Designing a helical minibinder for an AbrB family regulator

A protein surface that mixes hydrophobic side chains with charged ones poses a chemical problem: a binder has to cover the greasy parts without stripping water from polar groups and leaving them unpaired. Here that surface belonged to an AbrB family transcriptional regulator from Mycobacteriales, and it spanned helices, strands and loops.

The target sequence: MPTTKAILRHISVETPRTNHERPCAAHRKGKKAHFILAGDTHLVIVENDKAIRYCPPAAAEILDLAQQDLDTLRQQLGL

The starting minibinder, 71 residues long: MTKFSGNSNNRRRLIILITLIRKLQRIIKYLTENPPDIEEARRLIDDATETLREAKSAARELGLIPAEEEE

The two are predicted to dock like this:
């Protein structure tokens, strides 16, 4: 299992200066594909020698999914 | 990379956000795979809920989610 320390070594925040195509890993396919543009601060994670980029909407989605999981667990446990 | 990546406050907030997200993932995985008794589950869910609130705050400070939430 990856540790928190290993994850932190390979995580950064970038603000690109160019509009080279940087697809968001969460929204790579279909009409919802999302590109990270110049000036867009975004999350970069390096896993298996690959840079994985998440746009700000993807980060919000991750937090929303976590909220949904907690709500489900509360309901299942009667809390 | 850029001057933004040299900002120590933003780097610290990013570290906090990622740490909080991983903590949330561990708590949720633990509760799903090996549900503890109800009292331990309550404590872990309450801890995760507070951690999520902190992660949302950190994400707002980093500009990863909008600051305009009315709730």
């Amino acid at each position: 299992m990856p540790t928190t320390k290993a994850i932190l070594r390979h995580i950064s925040v970038e603000t690109p200066r160019t509009n080279h195509e940087r697809p968001c890993a969460a929204h790579r396919k279909g009409k919802k594909a999302h590109f990270i543009l110049a000036g867009d601060t975004h999350l970069v994670i390096v896993e298996n020698d690959k840079a994985i980029r998440y746009c700000p909407p993807a980060a919000a989605e991750i937090l929303d999914l976590a909220q949904q999981d907690l709500d489900t667990l509360r309901q299942q446990l009667g809390l | 990379m850029t001057k933004f990546s040299g900002n120590s406050n933003n780097r610290r907030r990013l570290i906090i956000l990622i740490t909080l997200i991983r903590k949330l993932q561990r708590i949720i995985k633990y509760l799903t795979e090996n549900p503890p008794d109800i009292e331990e589950a309550r404590r872990l869910i309450d801890d995760a809920t507070e951690t999520l609130r902190e992660a949302k705050s950190a994400a707002r400070e980093l500009g990863l989610i909008p600051a305009e939430e009315e709730e």

All structures and outcomes below were computational predictions, untested by experiment. The starting design had no reliably modelled position on the target. Each variant was made from the current lead and compared with it, and its mutations were carried forward only if it took over as lead.

1. I18W/I45L ranked far higher than the start and became the current lead. A defined complex emerged, with W18 on the binder's first helix against target L43, Y54, A59 and I62. On the second helix, L45 met target L73, R74 and L79, with a backbone hydrogen bond to R74. The broad indole and the leucine plausibly anchored two separate hydrophobic patches, though their contributions could not be separated.

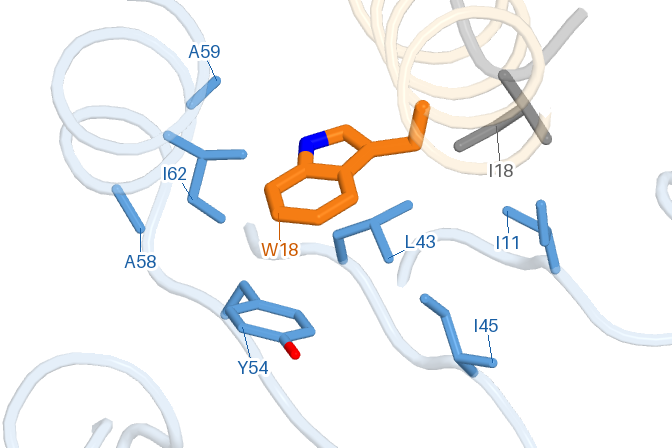
I18W is shown with the old side chain in gray, the new one in orange and target residues, including L43, Y54, A59 and I62, in blue. The close-ups each come from a single predicted structure, whose polar contacts are dashed; the description keeps to bonds found in a majority of the models.

2. With L24M/A55H, predicted affinity fell sharply. Binder L24 on the first helix had rested against target A66, and A55 on the second against target L63; now no dependable complex formed. A larger, polar histidine may have fitted poorly beside leucine, or the flexible methionine may have packed less well.

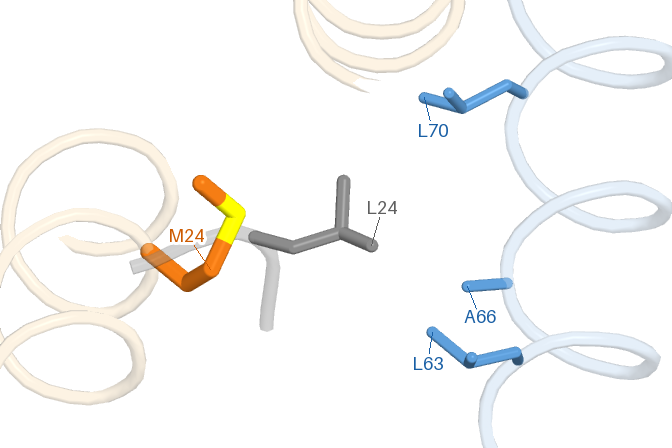
L24M is laid onto the earlier design's pose beside target L63, A66 and L70.

3. F4Y/T32R ranked lower. In the binder's N-terminal loop, F4 had contacted target T41 and P56, whereas tyrosine only grazed T41, and binder L14 also lost target L43. Position 32 on the first helix traded a marginal contact with target L73 for a salt bridge to target D69. The lost packing may have outweighed the new ion pair.

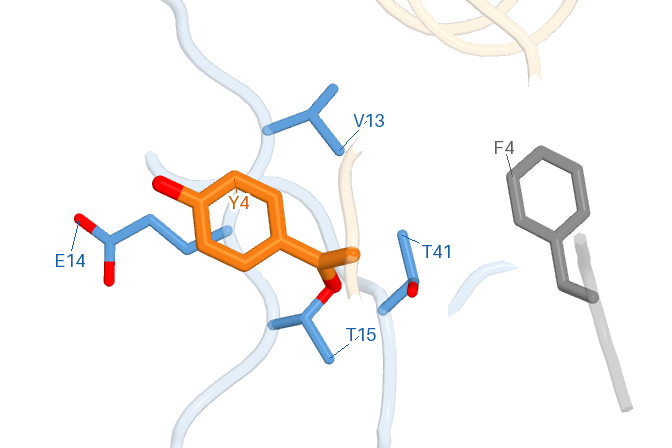
F4Y appears near target V13, E14, T15 and T41, with the old binder laid onto the new pose.

4. I28D/K56Q was predicted to destabilize the complex greatly, and the binder's placement became uncertain. I28 on the first helix had covered target A66, D69 and L70, while K56 on the second had hydrogen-bonded to target Q67. Burying an aspartate beside another acid was a likely cost, although the shorter, neutral glutamine could also have contributed.

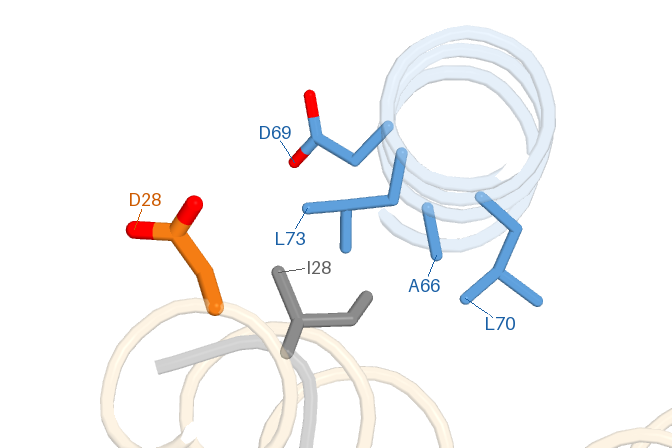
I28D is superimposed on the earlier pose among target A66, D69, L70 and L73.

5. R11H/R42L ranked far lower. On the first helix, R11 had hydrogen-bonded to target T15 and the backbone of V13; histidine kept only the V13 packing, perhaps for lack of reach. On the second helix, L42 still met target L79 as arginine had, but binder I38 and L45 no longer did. Binder L14 lost target L43 as well.

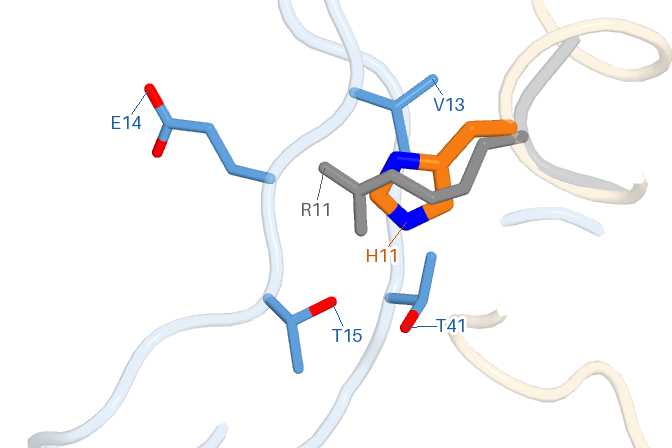
R11H is shown beside target V13, E14, T15 and T41.

6. Predicted affinity dropped steeply for F4Y/L14F/L45I. Position 14 on the first helix moved from target V13 and L43 to T41 and P56, the former partners of binder F4, while Y4 only brushed P56. This suggested that the two rings competed for one patch. Binder I45 kept target L73 and R74 but lost L79 and the backbone hydrogen bond.

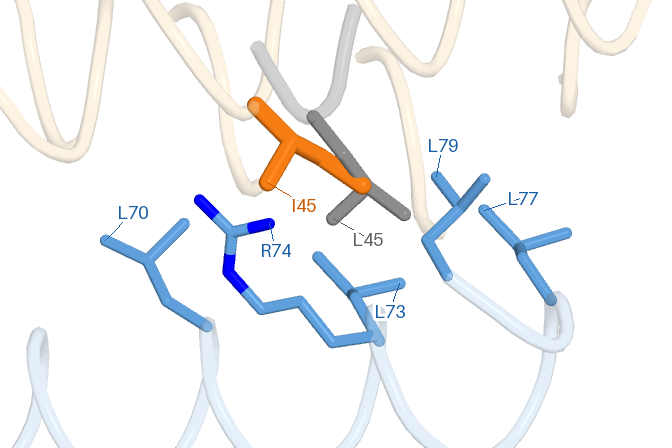
L45I sits among target L70, L73, R74, L77 and L79.

7. L14V/R22M/L31D ranked far below the current lead, and the binder shifted. V14 touched target S12 and V13 but lost L43. Farther along the first helix, M22 gave up arginine's contacts with target I11, I45 and E47, and D31 hardly reached target L73, which leucine had covered. A carboxylate probably suited that greasy partner poorly, though any of the three mutations could have moved the binder.

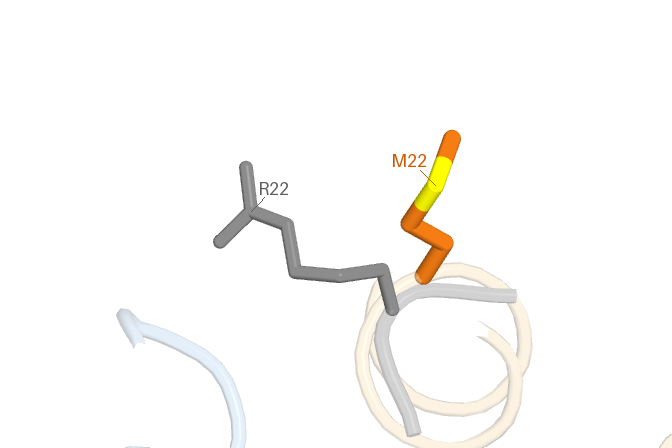
R22M is shown with the old binder laid onto the new pose and no target residue near enough to draw.

8. R11L/T49S/L64M strongly destabilized the modelled complex. Leucine at 11 lacked arginine's hydrogen bonds and merely skimmed target I11 and S12. In the binder's C-terminal loop, M64 sat more loosely on target P56 than leucine had. S49 on the second helix preserved threonine's hydrogen bond to target R74, making the other two mutations likelier causes.

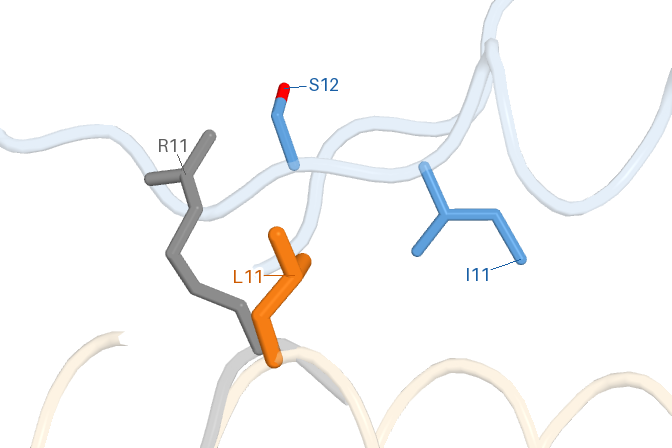
R11L appears by target I11 and S12, with the old binder superimposed on the new pose.

9. I21W/L52D ranked far lower, leaving no trustworthy binding geometry. I21 on the first helix had contacted target A59 and L63, and L52 on the second had nestled among target L63, A66, Q67 and L70. This central patch probably had little room for an indole, little tolerance for a buried charge, or both.

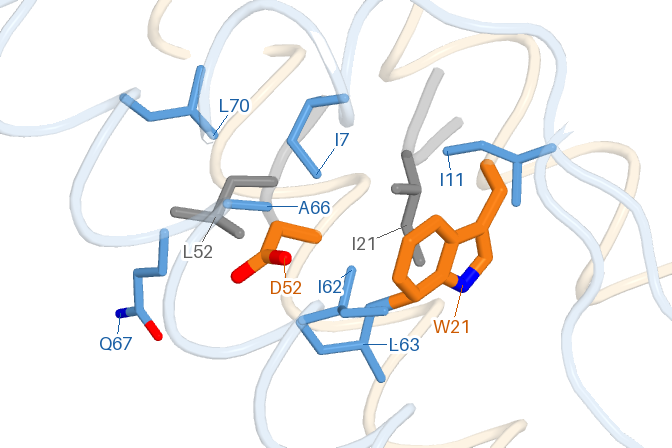
I21W/L52D is shown with target residues including I62, L63, A66, Q67 and L70.

10. K3R/A55L brought a large fall in predicted affinity. Loop residue K3 had formed a salt bridge with target D40, which arginine did not keep, and L55 made less contact with target L63 than alanine had. The binder shifted, losing its F4 contacts and the R11 bond to target V13. Extra bulk at 55 may have forced the move.

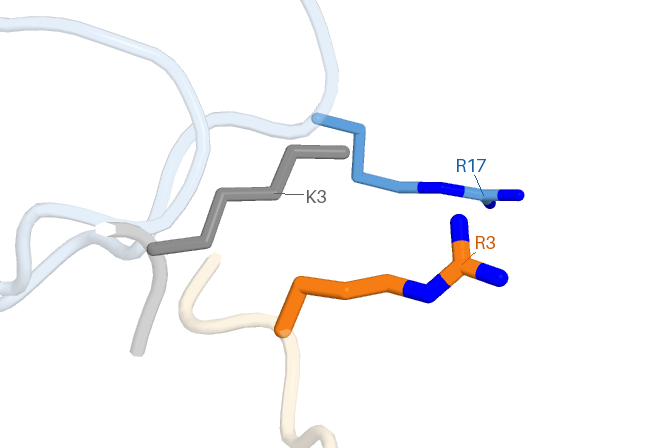
K3R appears with target R17, with the old binder laid onto the new pose.

11. I21V/L24R also ranked far lower. The shorter V21 lost target A59 and L63, while position 24 left target A66 for a salt bridge with D69. The binder again shifted, and its F4 came away from the target. A new ion pair apparently could not make up for disturbed hydrophobic packing.

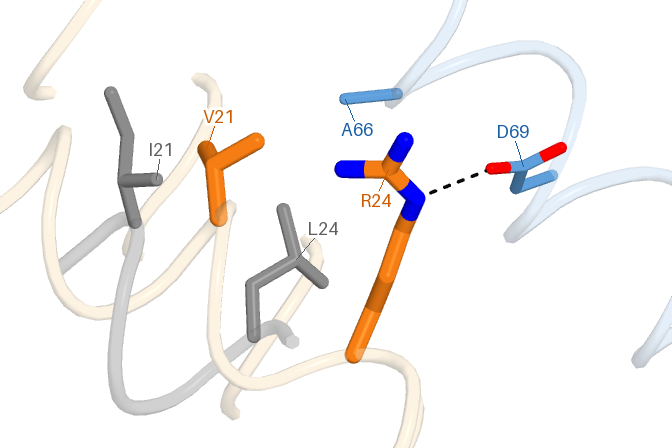
I21V/L24R is drawn near target A66 and D69, with the old binder overlaid on the new pose.

12. D46L/T49I was predicted to destabilize the complex severely, and no clear docking remained. Both second-helix residues had engaged target R74, D46 through a salt bridge and T49 through a hydrogen bond. Their hydrophobic replacements presumably left that arginine without polar partners.

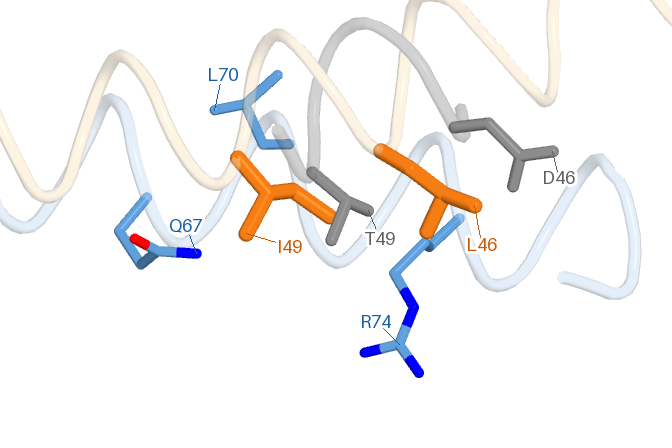
D46L/T49I is shown beside target Q67, L70 and R74.

13. For L14R/T49I, predicted affinity fell heavily, again without a settled binding position. Arginine put a charge where binder L14 had met target V13 and L43, and isoleucine removed the hydroxyl facing target R74. Both variants containing T49I had now fared badly, but neither isolated it.

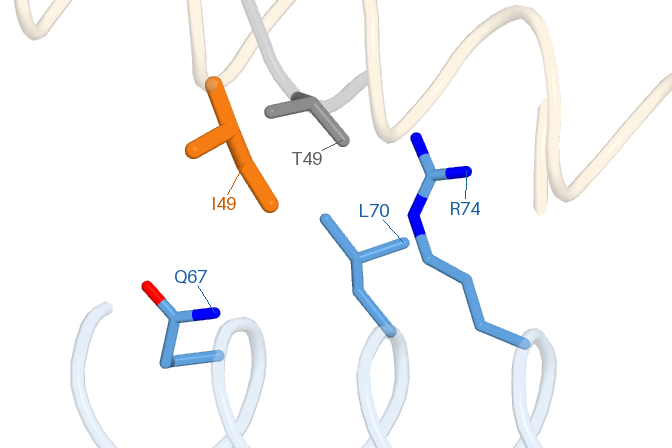
T49I is laid onto the earlier pose next to target Q67, L70 and R74.

14. R22I/L45V ranked about the same and was not kept. Binder I22 retained target I11 but lost I45 and the salt bridge to E47. Binder V45 held target R74 and L79 while losing L73 and the backbone hydrogen bond. Either these losses cost little, or the two mutations offset each other.

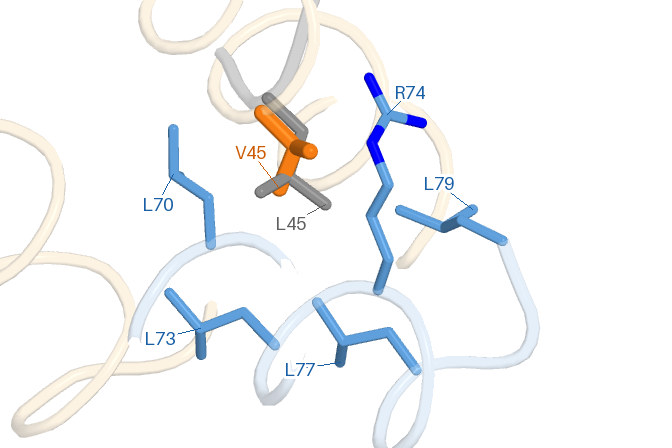
L45V appears among target L70, L73, R74, L77 and L79.

15. R11M/L64F ranked far lower. Methionine, unable to supply arginine's hydrogen bonds, made no lasting target contact. F64 still lay on target P56, but binder F4 lost that proline, and binder I15 and L24 lost target I11 and A66, respectively. The result fitted a need for arginine at 11, although the added ring may also have interfered.

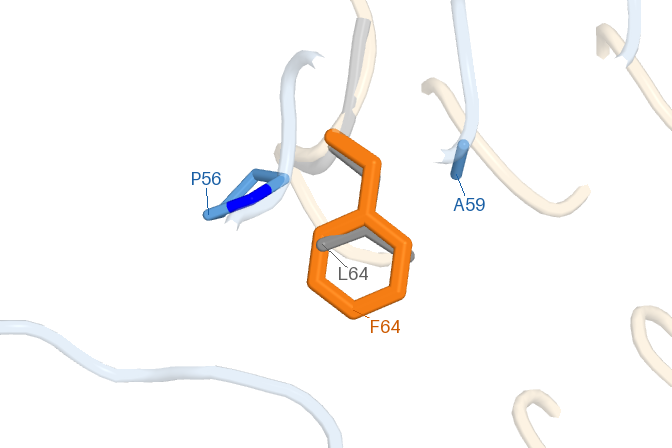
L64F is shown by target P56 and A59, with the old binder laid onto the new pose.

16. With K23R/T32R, predicted affinity rose, and this variant became the current lead. Position 23 on the first helix had no persistent target contact before or after. R32 lay against target D69 and formed a salt bridge, the likeliest source of the gain. That bridge had also appeared in variant 3, suggesting that F4Y had been the liability there.

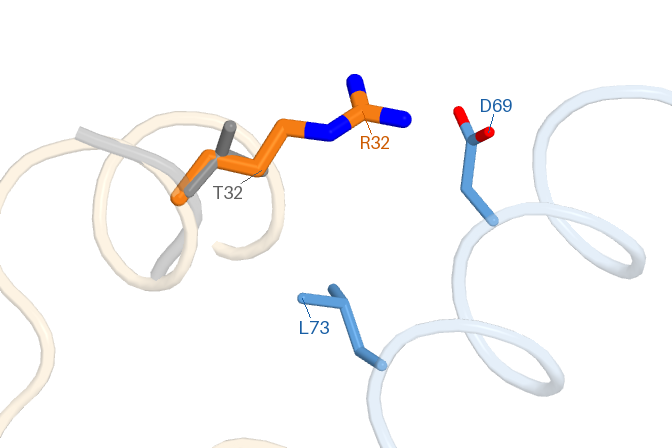
T32R is drawn beside target D69 and L73.

17. M1S/R22I/L31I ranked higher and took over as the current lead. R22 had contacted target I45 and paired with E47, but it also sat near the target's positive R9; isoleucine packed against target I11 instead, possibly relieving repulsion. S1, like M1, stayed off the interface, I31 kept target L73, and binder L45 picked up L73 too. Since R22I had brought no net gain alongside L45V, it could not take sole credit.

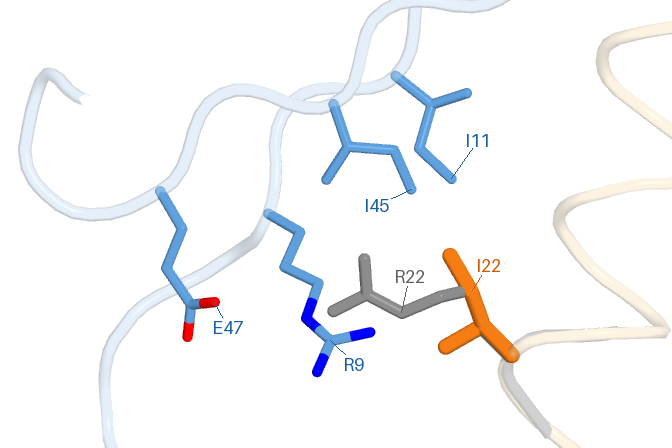
R22I is shown with target R9, I11, I45 and E47.

18. A59T/L64I lowered predicted affinity. Binder position 59 on the second helix still only grazed target L63, and I64 still met target P56. Nearby, binder I65 lost target A60, while binder A67 gained a backbone hydrogen bond to target E61. These contacts did not clearly explain the decline.

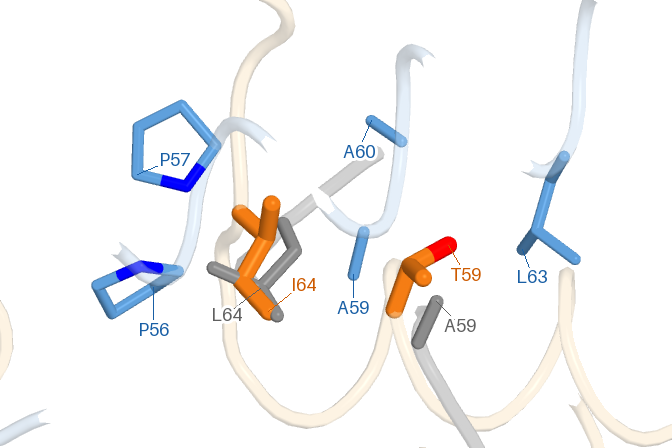
A59T/L64I appears near target P56, P57, A59, A60 and L63.

19. R11H/L14E/L52E ranked far lower. H11 again lacked arginine's hydrogen bonds, E14 lost target L43 and scarcely touched V13, and E52 kept target L63 and Q67 but lost A66 and L70. Binder F4 and L17 also lost packing. Two carboxylates facing largely hydrophobic surfaces were probably costly to desolvate.

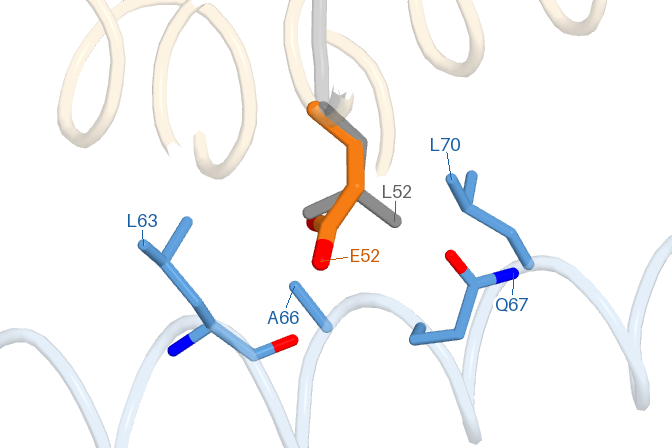
L52E is shown among target L63, A66, Q67 and L70.

The best design overall was variant 17, which carried M1S/I18W/R22I/K23R/L31I/T32R/I45L. It ranked far higher than the start and had a confidently predicted interface.

Its sequence: STKFSGNSNNRRRLIILWTLIIRLQRIIKYIRENPPDIEEARRLLDDATETLREAKSAARELGLIPAEEEE

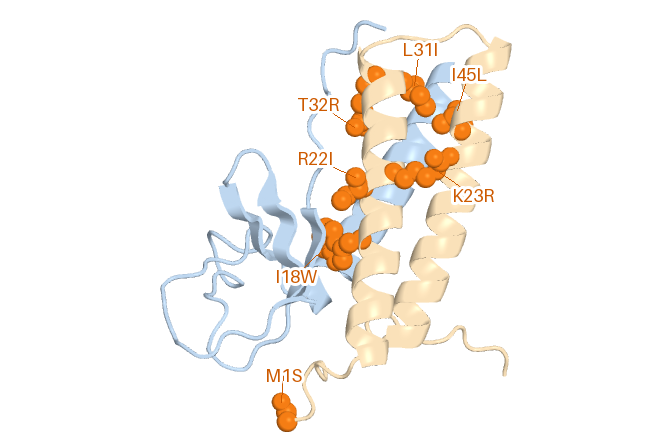
The whole final complex is shown with the target in pale blue, the binder in pale orange and the side chains that differ from the start as orange spheres.

The predictions favored a continuous hydrophobic face across both binder helices. Tryptophan at 18 covered the target patch around L43, Y54 and I62, and leucine at 45 met target L73, R74 and L79. Between them, the binder's aliphatic I21, L24, I28, I31 and L52, with a small A55, followed the target surface from A59 to L73. Binder L14, I15 and I22 covered the target's strands, while F4 and L64 flanked target P56.

Around that face, the favored polar side chains each had a specific partner: R11 for target T15 and the V13 backbone, R32 for target D69, K56 for target Q67, and D46 and T49 for target R74. Because mutations always came in groups, the cautions were inferences. The predictions argued against charges at binder positions 14, 24, 28, 31 and 52, extra bulk at 21 and 55, tyrosine at 4, and replacing R11, L64 or the polar partners of target R74.